Sequential mutations in a 65-residue minibinder against a DUF3558 domain-containing protein

The target is a DUF3558 domain-containing protein from a Chloroflexota bacterium; the sequence shown may be one domain of it.

Target sequence: MARLTTLLLLAFVATACGSGPAASPSGQPSPAPSTAPPGSSSGGVPGDVAAFGGALRAAGATVTELGTFDPDPLGGRGVRLCVSGQLVNVYTFDTEQDRQAEADRIDPDDPGNLGTVMVSWAGKPRFWQRDRILVLYLGEDPAVEAGISGVLGQPFARGEGRPPPGPDSNAC

Starting minibinder, the first incumbent: PPPPFSYVVSIILDDNTYLVELDDDDDDLSPEELRDLADTVYDYYVSLSDEDAPGFYVKAIRVPA

Predicted structure:
Amino acid sequence: MARLTTLLLLAFVATACGSGPAASPSGQPSPAPSTAPPGSSSGGVPGDVAAFGGALRAAGATVTELGTFDPDPLGGRGVRLCVSGQLVNVYTFDTEQDRQAEADRIDPDDPGNLGTVMVSWAGKPRFWQRDRILVLYLGEDPAVEAGISGVLGQPFARGEGRPPPGPDSNAC
Amino acid sequence: PPPPFSYVVSIILDDNTYLVELDDDDDDLSPEELRDLADTVYDYYVSLSDEDAPGFYVKAIRVPA
């Protein structure tokens, strides 16, 4: 059936397609002053990456922003963090509605199932969401998982994934 | 008639995407078979690579006809 496995390694055609060369958003989000309810919790997480990283640091983690990554097959924009020596992938969106639309694709009991896309995650995926971000952690450091959960609450999706390539594959 | 490629498998490595095309659509894969294909590709690639592939994953997608 699948000659694909043999072809995969010898005849790669890297086709950077899909969203195309999206111009980096210049950071012209509507700074819509939220007429939203005021009930933000102390040390809570606003909807963006810097605020998430700040909340993790306030909780005692070290956080370094490592750069961007291609968010496909999910949407938004990918920012990779190093959180206490572990990679944490953050997907940021222009609106909470866009974030929710992406979160809705993820099967809560099987995060490799995105509906029309099946993903073999390298590790046990856990997804959190808040405001305008999704957060993915594939590592096995319980302190990092607990730190993310302390800031964002319980993950809304988790599953088995695939064994990672090695014990340090999620290290940074 | 559907396009000649009904399924696309991608490898994502550190912001790079590699596409591998399946044979034509004579393989009518169920969702479970699509997952098994992605897992097989994942395991094969991992067996060939070092452990320096952070953020690595494999996806398989059914392209609508």

Every structure and every effect on binding described here is computed, not measured.

Trial 1. Two mutations are made in the starting design: threonine 17 to leucine, in strand 2, and glutamate 51 to isoleucine, in a loop. Thr17 only grazes the target's Asp70, and Glu51 has a similarly slight contact with the target's Pro165. The pair is predicted to be harmless, with computed binding about level, and the incumbent stays. Ile51 now rests against Pro165, while Leu17 finds no steady partner. The binder also shifts in its modelled pose, and Tyr57 and Lys59 lose their packing on the target's Trp121 and Pro73. A likely reading is that the new greasy contact at Pro165 is offset by these losses.

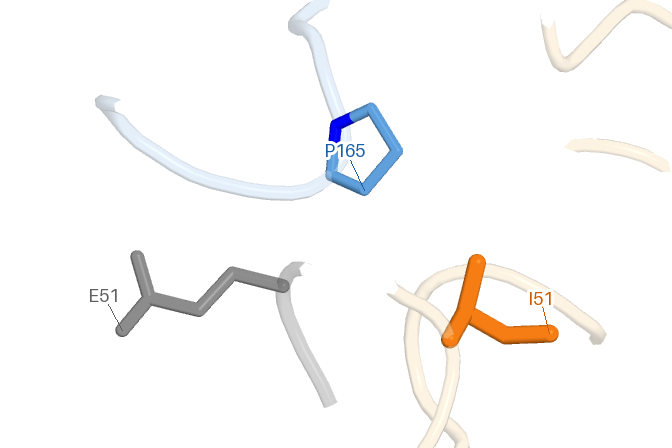
Close-up of glutamate 51 to isoleucine, with the old binder laid onto the new pose, the old side chain in gray, the new one in orange and the target's Pro165 in blue. The close-ups each come from a single predicted structure, whose polar contacts are dashed; the text goes by what most predictions agree on, which may be fewer bonds.

Trial 2. Three mutations go in together: proline 31 to valine and arginine 35 to glutamate, both in helix 1, and glutamate 51 to alanine in the loop. Pro31 makes slight contact with the target's Met118. Arg35 forms a salt bridge with the target's Asp110 and lies against Gly112. Glu51 grazes Pro165. Computed binding goes down, and the incumbent is kept. The model gives no reliable pose for this variant, so its new contacts cannot be described. One plausible contributor is charge, since Glu35 would bring a negative group towards the acidic Asp110, but the three mutations are not separated.

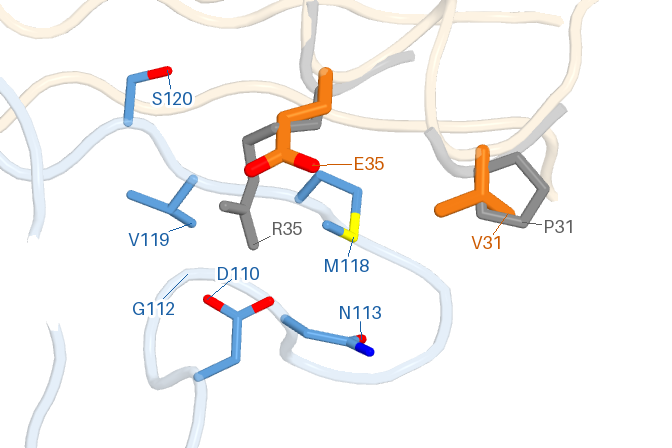
Close-up of arginine 35 to glutamate and proline 31 to valine, with the target's Asp110, Gly112, Asn113, Met118, Val119 and Ser120.

Trial 3. The incumbent receives isoleucine 11 to tryptophan in strand 1, valine 20 to isoleucine in strand 2, and valine 58 to tyrosine in strand 3. Ile11 has no lasting contact with the target, and Val20 touches the target's Leu8 only lightly. Val58 pairs backbone to backbone with the target's Ser120. The trio is predicted to be harmful, and none of it is carried forward. Without a dependable modelled pose, the contacts cannot say which mutation is responsible or why.

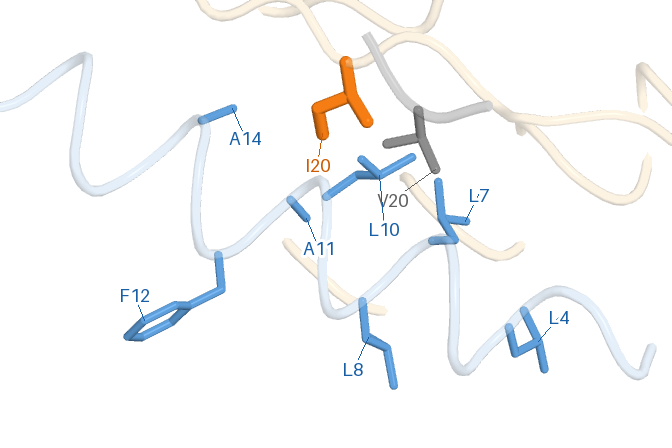
Close-up of valine 20 to isoleucine, with the target's Leu4, Leu7, Leu8, Leu10, Ala11, Phe12 and Ala14.

Trial 4. A single mutation, proline 31 to leucine, is made in helix 1, where Pro31 has only a slight contact with the target's Met118. It is predicted to be neutral, so the incumbent is unchanged. Leu31 settles against the target's Gly115 and Met118, but nearby Arg35 gives up its packing on Gly112. The gain in nonpolar contact may simply be balanced by that loss.

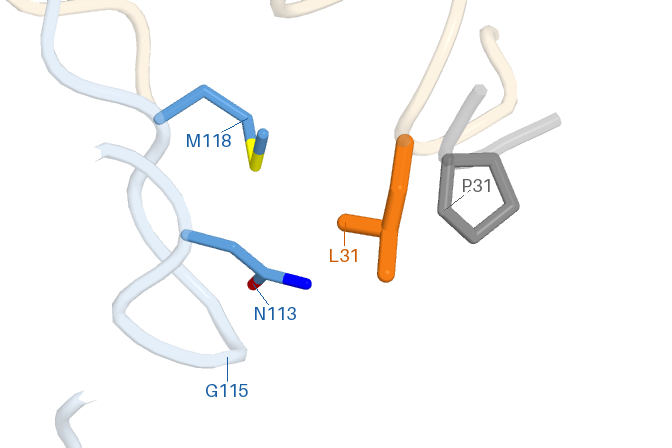
Close-up of proline 31 to leucine, with the target's Asn113, Gly115 and Met118.

Trial 5. Lysine 59 to alanine is tested alone in strand 3. Lys59 makes a salt bridge with the target's Asp72 and lies along Pro73. The mutation is predicted to be helpful, and Ala59 joins the incumbent. The small side chain still rests on Pro73, but the charge pair with Asp72 is gone. Losing a salt bridge would ordinarily be expected to cost something, so the contacts do not explain this gain.

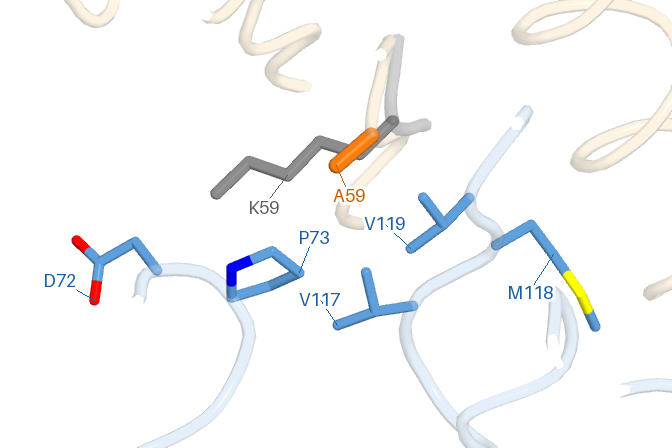
Close-up of lysine 59 to alanine, with the target's Asp72, Pro73, Val117, Met118 and Val119.

Trial 6. Arginine 35 to tyrosine is the only mutation. In the incumbent, this helix 1 residue pairs its positive charge with the target's Asp110 and packs against Met118. Computed binding goes down sharply, and Arg35 is retained. The variant has no pose firm enough to read contacts from. Tyrosine carries no positive charge, so loss of the pairing with Asp110 is a reasonable suspect.

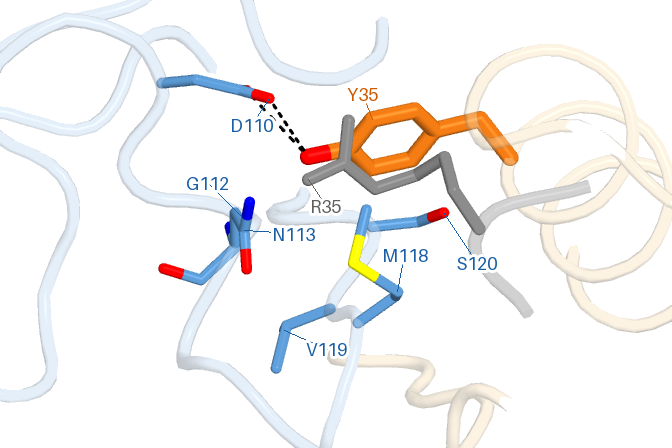
Close-up of arginine 35 to tyrosine, with the target's Asp110, Gly112, Asn113, Met118, Val119 and Ser120.

Trial 7. Three mutations are combined: isoleucine 12 to phenylalanine in strand 1, aspartate 14 to asparagine in a loop, and alanine 38 to serine in helix 1. Ile12 grazes the target's Asp72, Asp14 has no steady contact, and the backbone of Ala38 hydrogen-bonds to the target's Ser120. Together they are predicted to be helpful, and all three enter the incumbent. Phe12 now packs on Asp72, and Asn14 still touches nothing lasting. Ser38 keeps its backbone bond, while its side chain adds hydrogen bonds to Ser120 and to the backbone of Met118 and Ser120. The added hydroxyl probably suits this polar spot, though the trial does not isolate it from Phe12 or Asn14.

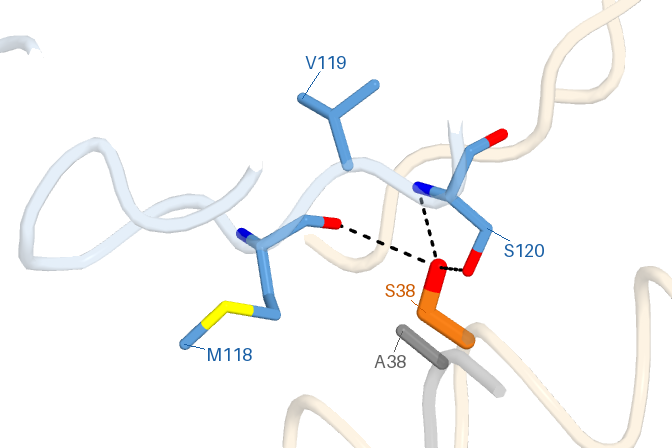
Close-up of alanine 38 to serine, with the target's Met118, Val119 and Ser120.

Trial 8. Aspartate 23 to valine, in strand 2, is paired with isoleucine 61 to arginine, in strand 3. Asp23 has no steady contact with the target; Ile61 lies against the target's Val117. Computed binding goes up, so Val23 and Arg61 are carried forward. Arg61 keeps the packing on Val117 and adds a salt bridge to Asp72, while Val23 remains without a partner. Some contacts disappear, including the hydrogen bonds from Ser38's side chain to the target's backbone. Opposite charges at Arg61 and Asp72 offer a likely reason for the gain, but the two mutations are never tested apart.

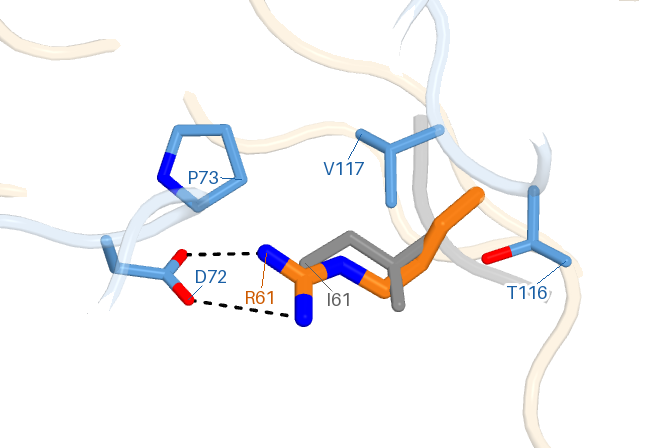
Close-up of isoleucine 61 to arginine, with the target's Asp72, Pro73, Thr116 and Val117.

Trial 9. The mutations are arginine 35 to tryptophan and tyrosine 45 to alanine in helix 1, with valine 58 to alanine in strand 3. Arg35 holds its salt bridge to the target's Asp110 and packs on Met118, Tyr45 has no steady contact, and Val58 pairs through its backbone with Ser120. The combination is predicted to be harmful, and the incumbent stands. Trp35 spreads over the target's Gly112, Asn113, Met118 and Val119 but has no charge to offer Asp110. Ala58 preserves the backbone pairing, and Ala45 still makes no lasting contact. The lost charge pair may outweigh the broader packing, although the other two mutations could also contribute.

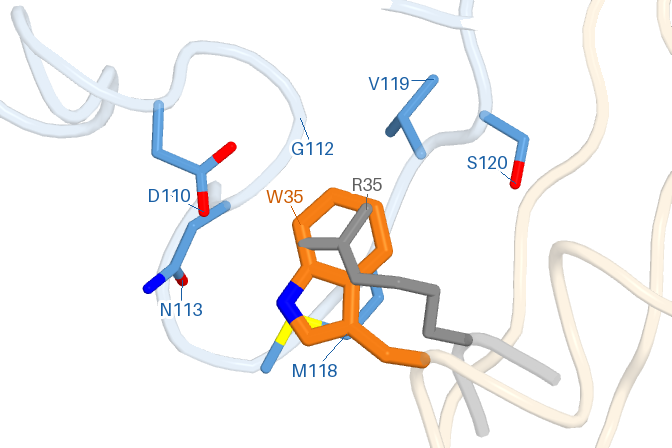
Close-up of arginine 35 to tryptophan, with the target's Asp110, Gly112, Asn113, Met118, Val119 and Ser120.

Trial 10. Threonine 17 to leucine returns, this time with proline 54 to lysine in a loop. Thr17 brushes the target's Asp70, and Pro54 makes only light contact with Leu87 and Ser169. Computed binding goes up by a large margin, and both mutations join the incumbent. Lys54 packs on Leu87 and Ala171, and its side chain hydrogen-bonds to the backbone of Asp168 and Ala171. Leu17 still does little more than brush Asp70. Elsewhere, the binder's Asp15 gains packing on the target's Phe69 and Arg80 and a backbone pairing with Asp70. Lysine's long, polar-tipped side chain plausibly accounts for much of the gain, but the pair is not split.

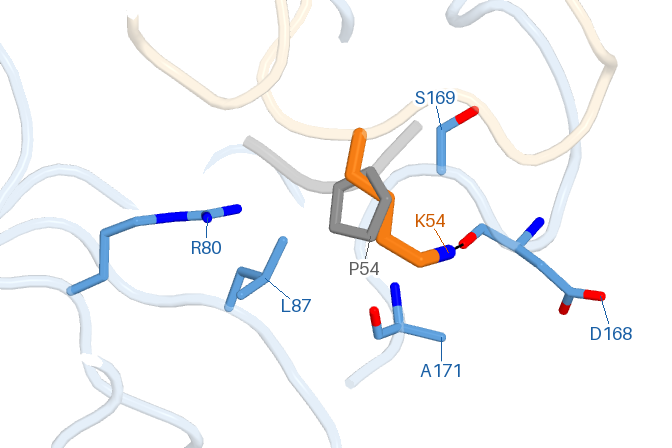
Close-up of proline 54 to lysine, with the target's Arg80, Leu87, Asp168, Ser169 and Ala171.

Trial 11. Arginine 35 to tyrosine and aspartate 39 to threonine, in helix 1, are combined with arginine 62 to glycine in strand 3. Arg35 is bound to the target's Asp110 by charge and rests on Met118. Asp39 hydrogen-bonds to Ser120 through both backbone and side chain, and forms a salt bridge with Arg162 while packing on it. Arg62 grazes Thr116. The set is predicted to be strongly harmful and is dropped. In a shifted pose, Tyr35 hydrogen-bonds to Asp110 and to the backbone of Gly112 and Asn113, and packs across this patch. Thr39 keeps the bonds to Ser120 and the packing on Arg162, while Gly62 still only grazes Thr116. Two salt bridges are gone, a likely cost that the new hydrogen bonds do not appear to repay.

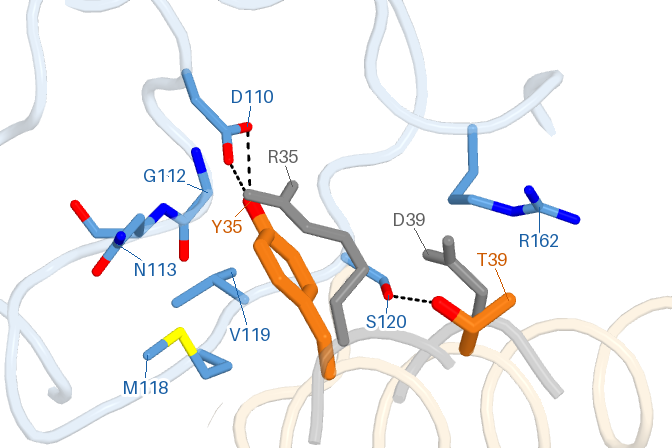
Close-up of arginine 35 to tyrosine and aspartate 39 to threonine, with the target's Asp110, Gly112, Asn113, Met118, Val119, Ser120 and Arg162.

Trial 12. Aspartate 25 to valine, in strand 2, and leucine 29 to methionine, in a loop, alter two residues that have no steady contact with the target. Computed binding barely moves, and the incumbent is kept. Val25 and Met29 both come to rest on the target's Leu4 as the pose shifts. Nonpolar side chains meeting a leucine is reasonable chemistry, but here it brings no predicted benefit.

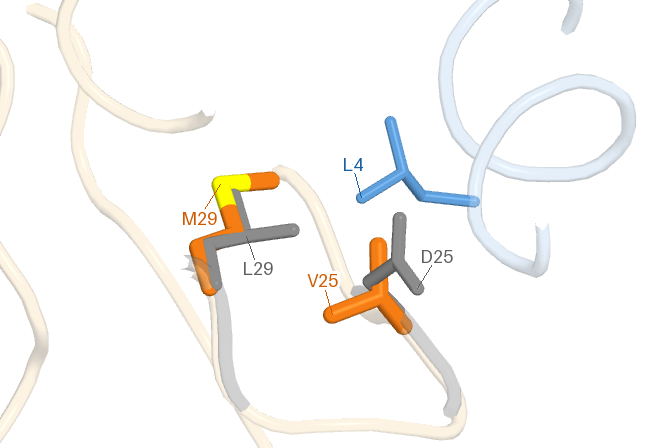
Close-up of leucine 29 to methionine and aspartate 25 to valine, with the old binder laid onto the new pose and the target's Leu4.

Trial 13. Tyrosine 42 to asparagine is made alone in helix 1. Tyr42 packs on the target's Ser120, Ala122, Arg162 and Pro163, and its side chain hydrogen-bonds to the backbone of Pro163. The mutation is predicted to be harmful, so Tyr42 stays. Asn42 reaches only Ser120 and Arg162. Its smaller, non-aromatic side chain probably cannot replace the lost packing and hydrogen bond.

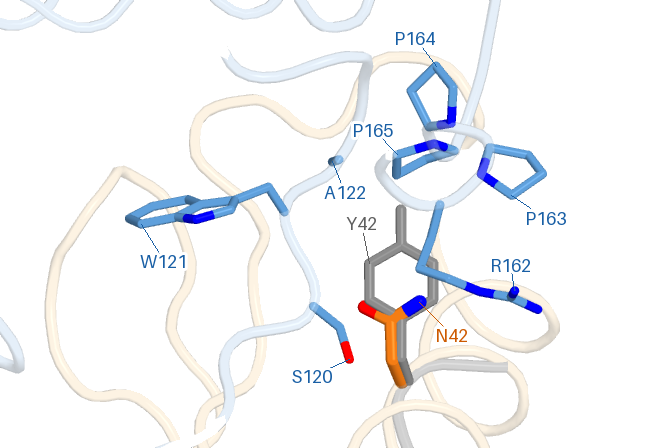
Close-up of tyrosine 42 to asparagine, with the target's Ser120, Trp121, Ala122, Arg162, Pro163, Pro164 and Pro165.

Trial 14. Leucine 29 to valine, in the loop, accompanies valine 58 to isoleucine, in strand 3. Leu29 has no lasting contact, and Val58 pairs backbone to backbone with the target's Ser120. Computed binding drops steeply, and neither mutation is adopted. Ile58 retains the pairing, and Val29 is as free of contacts as Leu29 was. Asp15, however, loses its backbone pairing with Asp70, its packing on Arg80 and its hydrogen bond to Asn89. Those losses fit the direction of the result, but the contacts do not show how either mutation causes them.

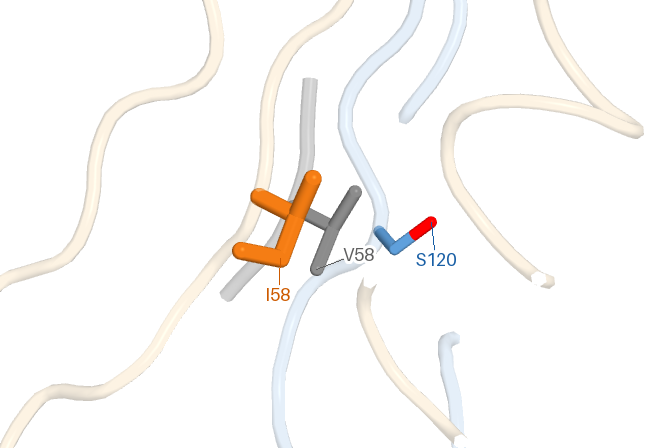
Close-up of valine 58 to isoleucine, with the target's Ser120.

Trial 15. Lysine 54 to glutamine and phenylalanine 56 to threonine change two loop positions. Lys54 packs on the target's Leu87 and Ala171 and hydrogen-bonds to the backbone of Asp168 and Ala171; Phe56 lies on Pro165. The pair is predicted to be harmful, and the incumbent remains. Gln54 keeps the contact with Leu87 and the bond to Ala171's backbone, but loses the one to Asp168. Thr56 has only faint contact with Ala122 and Pro165. A shorter polar side chain at 54 and the missing aromatic ring at 56 are both credible causes, and the trial cannot rank them.

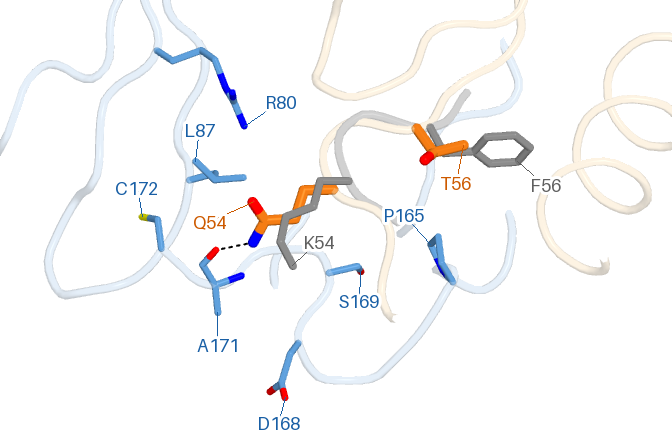
Close-up of lysine 54 to glutamine and phenylalanine 56 to threonine, with the target's Arg80, Leu87, Pro165, Asp168, Ser169, Ala171 and Cys172.

Trial 16. Strand 3 takes two mutations, tyrosine 57 to phenylalanine and alanine 59 to phenylalanine. Tyr57 hydrogen-bonds through its side chain to the backbone of the target's Asp72 and packs on Trp121, while Ala59 sits on Pro73. Together they are predicted to be severely harmful, and both are rejected. Phe57 covers Pro73, Val119 and Trp121, and Phe59 covers Asp72, Pro73, Val117 and Val119. Despite this wider packing, the hydrogen bond to Asp72 is lost, as expected without tyrosine's hydroxyl. That may be part of the cost, with the bulk at position 59 another possibility.

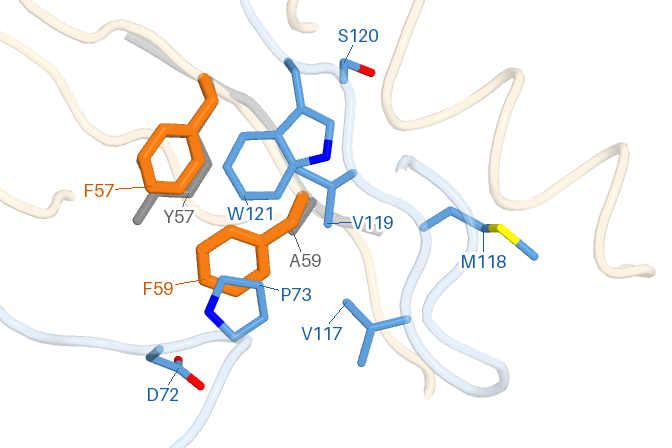
Close-up of tyrosine 57 to phenylalanine and alanine 59 to phenylalanine, with the target's Asp72, Pro73, Val117, Met118, Val119, Ser120 and Trp121.

Trial 17. Tyrosine 18 to alanine in strand 2, proline 31 to leucine in helix 1, and alanine 53 to leucine in a loop are introduced together. Tyr18 touches the target's Phe12 lightly, and Pro31 does the same with Met118. Ala53 packs on Pro165, and its backbone hydrogen-bonds to Ser169. The trio is predicted to be harmless but brings no gain, so the incumbent is retained. Ala18 loses its slight contact, Leu31 makes only light ones, and Leu53 stays on Pro165 without the backbone bond. Gains by Asp52 near Gly166 and Asp168 accompany losses at Glu51 and Lys54, a mixture consistent with little net change.

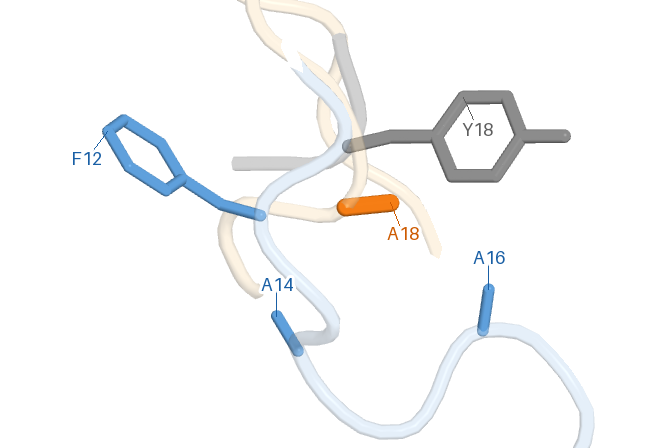
Close-up of tyrosine 18 to alanine, with the target's Phe12, Ala14 and Ala16.

The best design overall is the incumbent from trial 10, whose computed binding is far above that of the start. It carries Phe12, Asn14, Leu17, Val23, Ser38, Lys54, Ala59 and Arg61.

Final design: PPPPFSYVVSIFLNDNLYLVELVDDDDDLSPEELRDLSDTVYDYYVSLSDEDAKGFYVAARRVPA

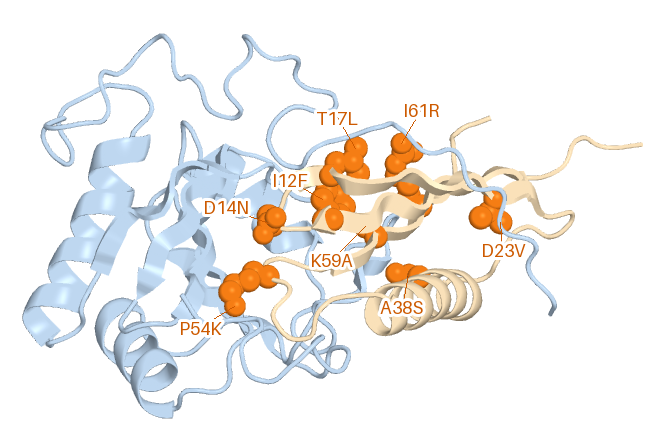
The whole final complex, with the target in pale blue, the binder in pale orange and the side chains that differ from the start as orange spheres.

What this target wants from a binder, as far as the predictions show, is a helix with well-placed charges, a strand that pairs along its edge, and a loop that reaches the target's far end. On the helix, they favor a positive side chain at position 35, facing Asp110: glutamate, tyrosine and tryptophan all accompany losses there, and tyrosine does so even alone. Acidic residues at 39 and 43 suit Arg162, although 39 is tested only in a group and 43 not at all. Position 42 favors a large aromatic side chain with a hydroxyl, and serine at 38 is a reasonable choice beside Ser120.

On strand 3, tyrosine at 57 supplies both packing and a hydrogen bond. Position 59 favors alanine over lysine, and phenylalanine there belongs to a strongly harmful pair. Valine at 58 is the safe choice, since tyrosine, alanine and isoleucine all appear in harmful combinations, even where the backbone pairing survives. Arginine at 61 comes with a gain, though its salt bridge to Asp72 is absent from the final pose, where it packs on Val117.

In the loop, lysine at 54 and an aromatic residue at 56 are favored, with the caveat that neither is tested alone. The main things to avoid are giving up a charge pair at Asp110 for more packing, and assuming that extra nonpolar contact always helps: leucine at 31 adds some without any predicted gain. Equally, the benefit of losing lysine 59's salt bridge warns that counting contacts alone does not predict the outcome.